# Designing a minibinder against an amphipod uracil-DNA glycosylase-like protein

Target sequence: MAQSDFSLVQRIYELESSLSERLMRLSYGDKVQYTYDPIQYASVPHCNYLHMFCSPKPASLMLLGMNPGPWGMAQTGVPFGHVGVVRDWLGVTGEVRKPCNEHPNRTVLGFSCHRSEVSGGRLWSLLKLLCCNNPSVLAKSIFLHNYCPLLYLTSTGTNVTPADLKAAYRRPLESLCDASLHDVVSLLGVTDILAVGNYACNGARRAVAQLPVKVHKLMHPSPRNPLANIDWESAALQQLRQAGLLDRFPYNGGSSNIS

Starting binder sequence: MYEYMRKHWDELKKKLESEGLFMPDKIFEEMFKQMLEFGMEKVQESIKEGKTPEEVEEDFKESFERYFEDLAEDIFDELQ

Backbone model:
Amino acid sequence: MAQSDFSLVQRIYELESSLSERLMRLSYGDKVQYTYDPIQYASVPHCNYLHMFCSPKPASLMLLGMNPGPWGMAQTGVPFGHVGVVRDWLGVTGEVRKPCNEHPNRTVLGFSCHRSEVSGGRLWSLLKLLCCNNPSVLAKSIFLHNYCPLLYLTSTGTNVTPADLKAAYRRPLESLCDASLHDVVSLLGVTDILAVGNYACNGARRAVAQLPVKVHKLMHPSPRNPLANIDWESAALQQLRQAGLLDRFPYNGGSSNIS
Amino acid sequence: MYEYMRKHWDELKKKLESEGLFMPDKIFEEMFKQMLEFGMEKVQESIKEGKTPEEVEEDFKESFERYFEDLAEDIFDELQ
């Protein structure tokens, strides 16, 4: 509601939009045939999410992913967020347009999308547990962000992550993303980054090397990670406890785990 | 492919043992089985892209090594 609240959301969006525009001008090699920019085509729900998570002020803890998933942020504009969570739990909606060059096996259906991702499901189950199933509490406790705002696809629609790019294409991307993350962290007053997986963790460490910001790694919840398939939630809770981050949440289970 | 992945997996097990870290053999081998599924999917993707046998082997080794390094790091973090 405050004028500074509105100004902060606009300034974050300007940083994100500037980054996505610059990234769209880079070459990624022949493997990348499609590039989706949900910062642009899903800007309405994305900005509605920013208003929710920056009001009255953003959390000092950032959850950092690598880049959008095809059935999450690519559909909703919300980092990590598939439709079920974003619309039905966070209460965030808005118009979602189409990417300029859409792959037929990876269509953008927006809030009509019924699909989700196993990684997202595991992550949101943890986030709901930590905030006692209260989305307003979550919004005050942790800010959600991706290191790279773009989704990259092959000719067959298979996901190409920033980590998968050859060095000649990956380094220019990392230079831009590192600089943008540095500026977003500074603008938000972030003190701690909880980075999902090794690539995001390494990117965060580069970006905040000159800032008083702590970087913590969270095991990636991907079903491609057989260790995560055992009991990812228990491992994630232990990592949060060891990092001293459980105090950022009203989670009661933390008080009984002192031994 | 199998022999290459098994070699890496056996080396990981030896390194864990040398550091006094333990994971039950049944769980360790089930994780290897899932890793094999990843490897087969990567080979199939490269074939669908029309790559030569040499390119398929190179792509597999590069993607597997990065995947394996990430997984090994997670295993060490969890057991410590």

The target is single-strand selective monofunctional uracil-DNA glycosylase-like isoform X1 from Amphipoda, or possibly one domain of it. All structures and binding outcomes here are computational predictions, and none comes from an experiment.

The 80-residue binder meets the target with its second and third helices. The target site has a nonpolar patch at Pro226 and Leu227, along with polar Asn198, Asn225 and Asn229 and charged Asp164, Lys217 and Arg224. Each step mutates the current lead, meaning the best design so far, and is compared with it.

## Step 1: methionine 31 to leucine

Binder Met31, on helix 2, rests against target Pro226 and Leu227. If the starting design acquires leucine here, which way is binding predicted to move?

Result: Downward, most likely. The variant has no reliable bound position, and the mutation is dropped. Leucine is also nonpolar, but its shorter, branched side chain may fit the patch less well.

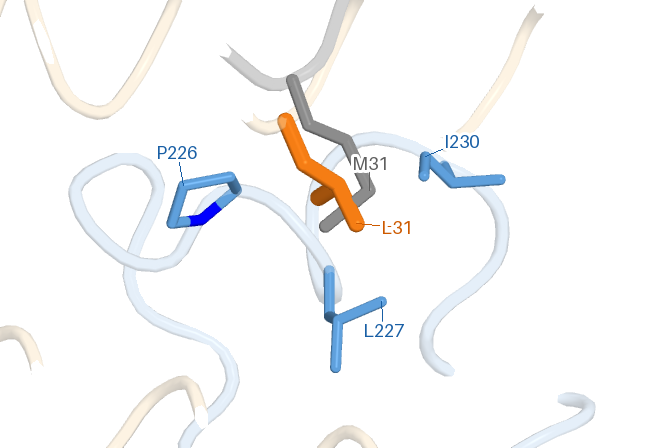
Methionine 31 to leucine is shown with the old side chain gray, the new one orange, and target Pro226, Leu227 and Ile230 blue. Here and below, any dashes link polar atoms that lie close in one sampled model; some don't hold up in repeat predictions, and the text doesn't count them.

## Step 2: aspartate 74 to methionine

Binder Asp74, on helix 3, forms a salt bridge with target Lys217, touches Met219 and hydrogen-bonds to Asn225. Before methionine goes on the order sheet, is it expected to hurt binding?

Result: Yes, predicted binding suffers, so Asp74 stays. The new contacts are uncertain, but uncharged methionine cannot keep the salt bridge, which may explain the loss.

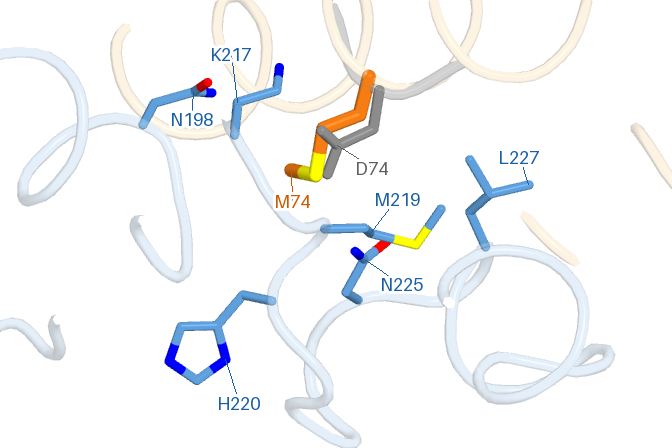
Aspartate 74 to methionine is overlaid on the earlier pose near target Lys217, Met219 and Asn225.

## Step 3: glutamine 34 to valine, glutamate 41 to tyrosine, aspartate 74 to glutamine

Binder Gln34 lies against target Pro226 and hydrogen-bonds to Asn229. Binder Glu41 and Asp74 pair with target Arg224 and Lys217, respectively. What is the predicted verdict on these mutations?

Result: Unfavorable, with weaker modelled binding, and none is kept. No dependable pose emerges. Losing both salt bridges and the Gln34 amide could matter, but their effects cannot be separated.

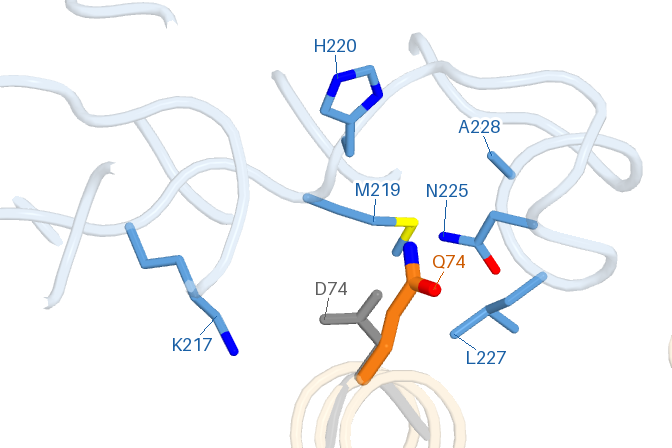
Aspartate 74 to glutamine is overlaid on the earlier pose near target Lys217, Met219 and Asn225.

## Step 4: aspartate 74 to alanine

Binder Asp74 still contacts target Lys217, Met219 and Asn225. Does trimming it to alanine cost any predicted binding?

Result: Yes, computed binding falls, and the current lead stands. The variant's placement is unresolved. Since small alanine and long methionine both do worse, the missing carboxylate is a likelier cause than crowding.

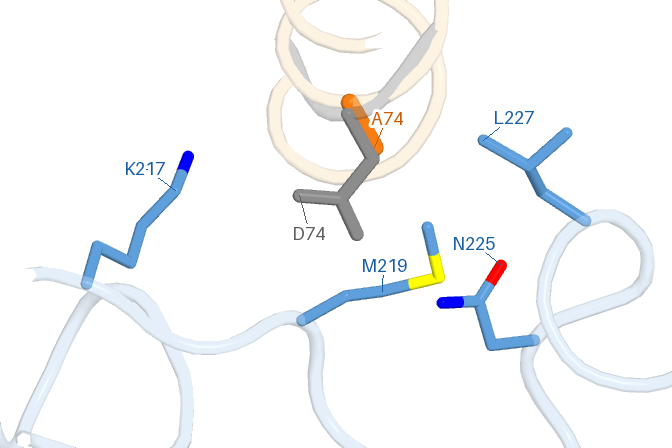
Aspartate 74 to alanine is overlaid on the earlier pose near target Lys217, Met219 and Asn225.

## Step 5: methionine 40 to lysine

Binder Met40, on helix 2, makes no lasting target contact. Is lysine predicted to be affinity-enhancing, affinity-reducing or neutral?

Result: Affinity-enhancing in the prediction, and this variant becomes the current lead. Lys40 makes no lasting contact either, so the contacts do not explain the gain.

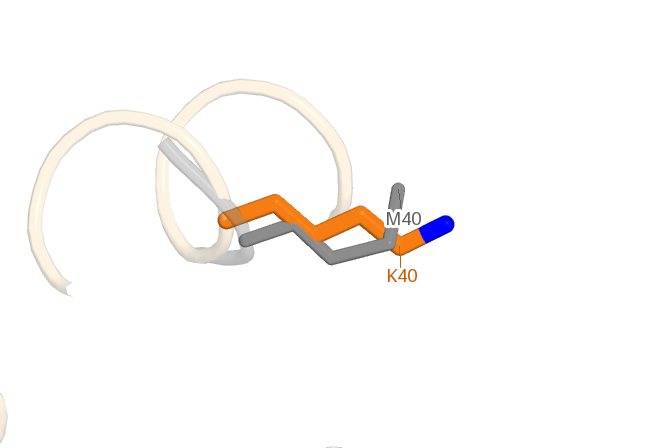
Methionine 40 to lysine is shown with no target residue near enough to draw.

## Step 6: methionine 31 to leucine, alongside Lys40

In the current lead, Met31 still sits against target Pro226 and Leu227. Which direction does modelled binding move with leucine now?

Result: Sharply downward in the prediction, so Met31 stays. Again the complex cannot be placed reliably. A loss in both backgrounds suggests that the patch suits methionine's reach and flexibility.

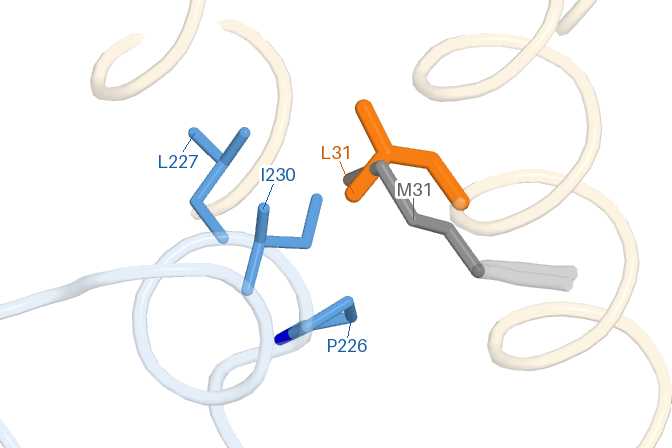
Methionine 31 to leucine is shown beside target Pro226, Leu227 and Ile230.

## Step 7: arginine 66 to lysine

Binder Arg66, on helix 3, touches target Ala163, hydrogen-bonds to its backbone and forms a salt bridge with Asp164. If the current lead acquires lysine here, where is binding expected to go?

Result: Downward, most likely, and Arg66 is retained. The new contacts are uncertain. Lysine keeps the positive charge, so arginine's length and broader hydrogen-bonding group probably matter.

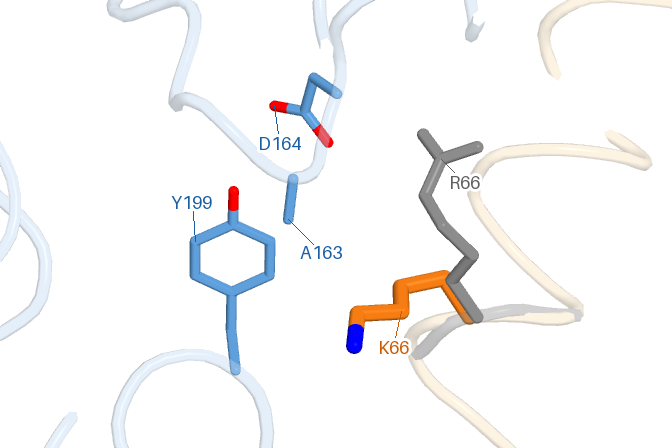
Arginine 66 to lysine is overlaid on the earlier pose near target Ala163, Asp164 and Tyr199.

## Step 8: aspartate 77 to glutamate

Binder Asp77, on helix 3, forms a salt bridge with target Lys217. Before ordering the glutamate variant, should we expect it to hurt binding?

Result: No, it is predicted to be essentially neutral, and the current lead is unchanged. Glu77 keeps the bridge, while binder Glu78 gains contact with target Leu227. Either acid apparently reaches the flexible lysine.

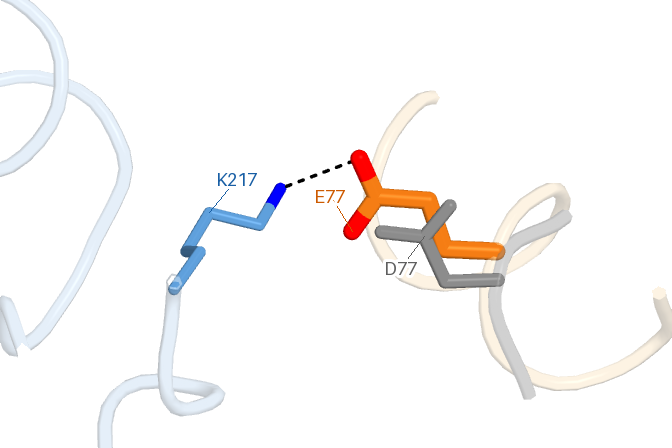
Aspartate 77 to glutamate is shown beside target Lys217.

## Step 9: glutamine 34 to lysine

Binder Gln34, on helix 2, touches target Pro226 and hydrogen-bonds to Asn229. What is the computed verdict on lysine?

Result: Unfavorable, with much weaker predicted binding, so Gln34 stays. No trustworthy pose is found. A neutral amide can both donate and accept hydrogen bonds, and may suit the edge of the nonpolar patch better than a charge.

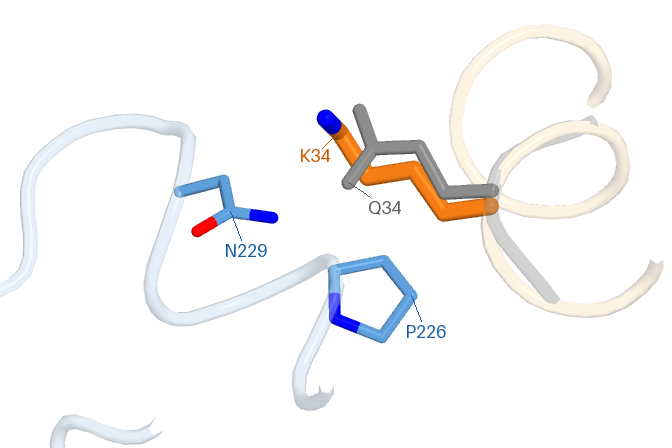
Glutamine 34 to lysine is overlaid on the earlier pose near target Pro226 and Asn229.

## Step 10: isoleucine 27 to phenylalanine, glutamine 34 to tyrosine, glutamate 49 to serine

On binder helix 2, Ile27 grazes target Ile230, Gln34 contacts target Pro226 and Asn229, and Glu49 leans on target Thr154. Do these mutations cost any predicted binding?

Result: Yes, modelled binding drops steeply, and all are discarded. The bound arrangement is unclear. Step 9 makes the loss of Gln34 a suspect, but the other mutations may contribute.

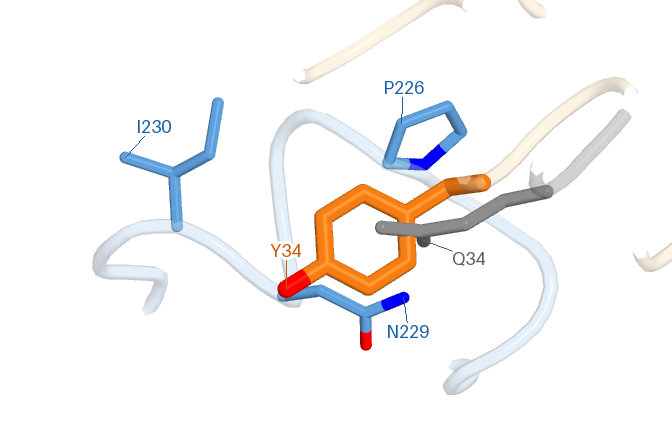
Glutamine 34 to tyrosine is shown beside target Pro226, Asn229 and Ile230.

## Step 11: glutamate 45 to aspartate

Binder Glu45, on helix 2, rests against Thr158 in a target loop. Is aspartate predicted to enhance affinity, reduce it or leave it alone?

Result: Predicted affinity is enhanced, and Asp45 joins the current lead. It only brushes target Thr158. Elsewhere, binder Glu78 gains contact with target Leu227, and binder Glu73 loses its hydrogen bond to target Asn198. The shorter acid may sit more easily beside the loop, though these contacts give no clear explanation.

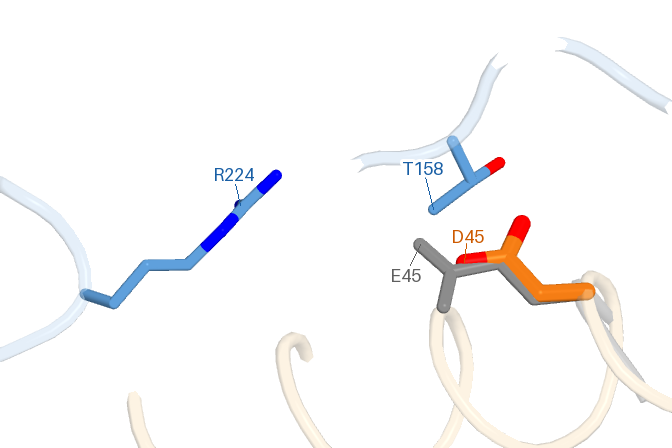
Glutamate 45 to aspartate is shown with target Thr158 and Arg224.

## Step 12: glutamine 34 to aspartate, lysine 48 to arginine, aspartate 70 to tyrosine

Binder Gln34 contacts target Pro226 and Asn229, and binder Lys48 skims target Thr156. Binder Asp70 sits against target Asn198, with hydrogen bonds that include a backbone one. Which direction does computed binding move with these mutations?

Result: Far downward in the prediction, and none is carried forward. The new contacts cannot be trusted. Disrupted hydrogen bonding to the target asparagines is plausible, but no single mutation can be blamed.

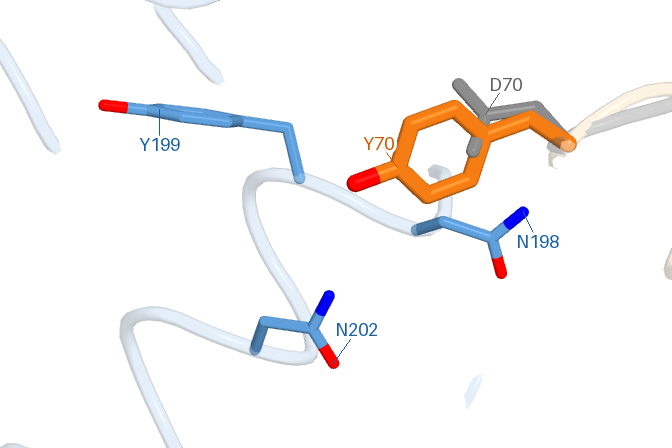
Aspartate 70 to tyrosine is overlaid on the earlier pose near target Asn198, Tyr199 and Asn202.

## Step 13: glutamate 78 to tyrosine

Binder Glu78, near the end of helix 3, touches target Leu227. Supposing the current lead acquires tyrosine here, which way is binding predicted to move?

Result: Upward, most likely, and the mutation is kept. Tyr78 holds the contact with target Leu227 and also reaches Ala235. An aromatic ring probably covers these nonpolar side chains better than a carboxylate does.

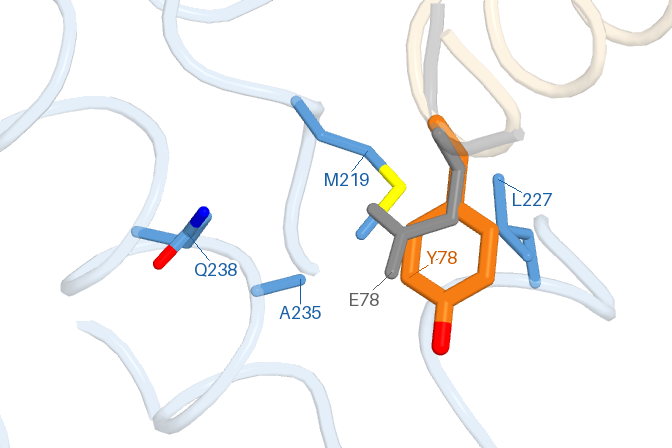
Glutamate 78 to tyrosine is shown beside target Met219, Leu227, Ala235 and Gln238.

## Step 14: arginine 66 to glutamate

Binder Arg66 touches target Ala163 and hydrogen-bonds to its backbone, and now lies near the positive target Arg170. Before glutamate goes on the order sheet, is it expected to hurt binding?

Result: Yes, computed binding suffers, so Arg66 stays. Glu66 loses the Ala163 contacts and sits near target Asp164, where negative charges probably repel. Together with step 7, this suggests that both arginine's shape and its charge count.

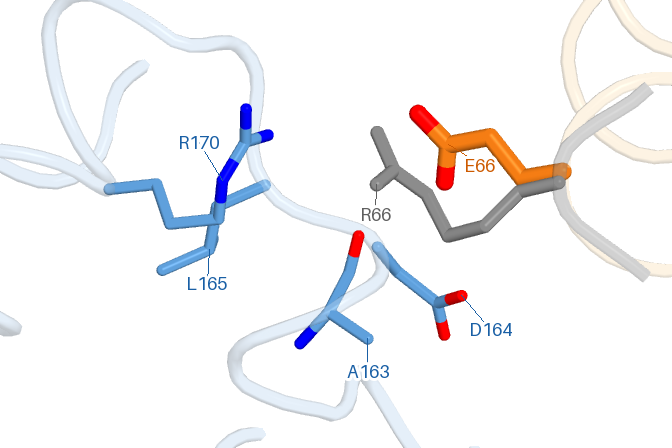
Arginine 66 to glutamate is shown beside target Ala163, Asp164 and Arg170.

## Step 15: glutamate 49 to arginine, tyrosine 67 to aspartate, aspartate 77 to glutamate

Binder Glu49 touches and hydrogen-bonds to target Thr154. Binder Tyr67 hydrogen-bonds to the backbone of target Arg224, and binder Asp77 pairs with target Lys217. What is the predicted verdict on this combination?

Result: Favorable, with stronger modelled binding, and all three enter the current lead. Arg49 lies along target Thr154 and Thr156, Asp67 has no persistent target contact, and Glu77 keeps the salt bridge. Binder Phe38 gains contact with target Pro226, and binder Asp45 gains hydrogen bonds to target Thr156 and Thr158.

Helix 2 may be settling more closely against the target. Glu77 alone is neutral in step 8, which hints at the other two mutations, but neither is tested separately.

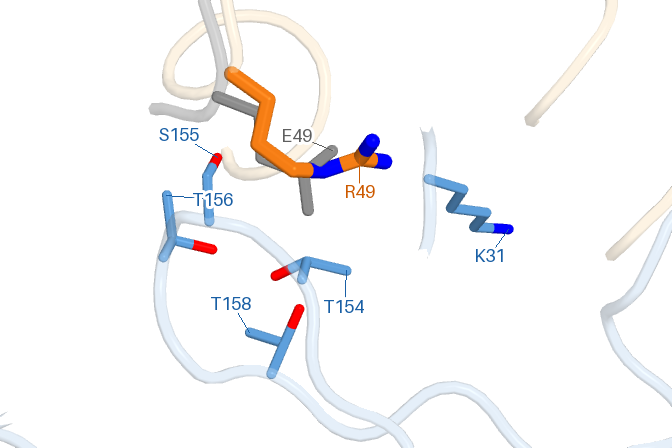
Glutamate 49 to arginine is shown beside target Thr154, Ser155 and Thr156.

## Step 16: leucine 71 to arginine

Binder Leu71, on helix 3, presses against target Pro226. Which direction does predicted binding move with arginine?

Result: Downward in the model, so Leu71 stays. Arg71 touches and hydrogen-bonds to target Asn225 but gives up Pro226. The polar contact apparently fails to repay the lost nonpolar packing.

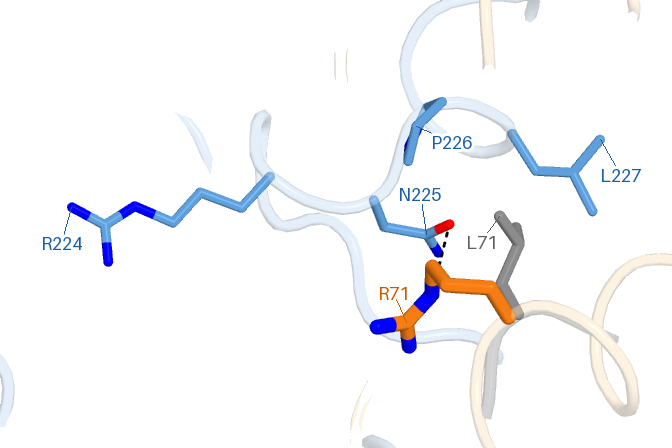
Leucine 71 to arginine is shown beside target Arg224, Asn225, Pro226 and Leu227.

## The final design

The best design comes from step 15. It has a confidently modelled interface and is predicted to bind far better than the start. Its new residues are Lys40, Asp45, Arg49, Asp67, Glu77 and Tyr78.

Final binder sequence: MYEYMRKHWDELKKKLESEGLFMPDKIFEEMFKQMLEFGKEKVQDSIKRGKTPEEVEEDFKESFERDFEDLAEDIFEYLQ

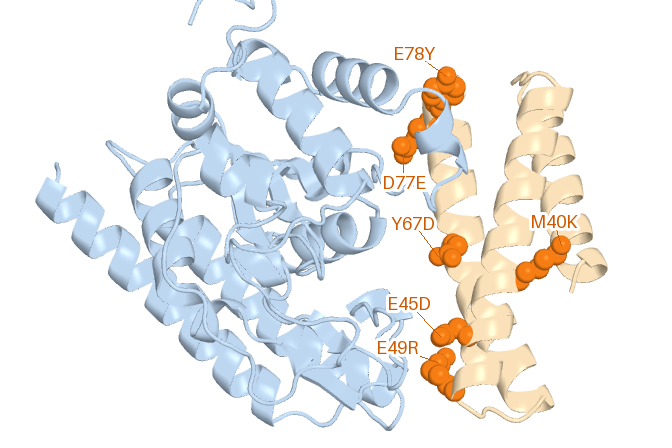
The final complex is shown with the target pale blue, the binder pale orange and the changed side chains as orange spheres.

## What this target wants from a binder

The predictions favor nonpolar cover for the target's Pro226 and Leu227. Binder Met31, Met35, Phe38 and Leu71 gather on the proline, while Met31 and Tyr78 cover the leucine, with the tyrosine extending to target Ala235.

Around this core, they favor a neutral amide at binder position 34 for target Asn229, and arginine at 66 for target Ala163 and Asp164. Binder acids at 73, 74 and 77 face target Lys217, with either acid tolerated at 77. A short acid at 45 suits the target's threonine-rich loop, which binder Arg49 also touches. The final model further pairs binder Glu41, Glu62 and Asp70 with target Arg224, Lys166 and Asn198, respectively, although none is tested alone.

The predictions argue against leucine at binder position 31, positive side chains at 34 or 71, removing the acid at 74, and lysine or glutamate at 66. Even a conservative mutation can lower predicted binding here, so side-chain shape deserves as much attention as charge.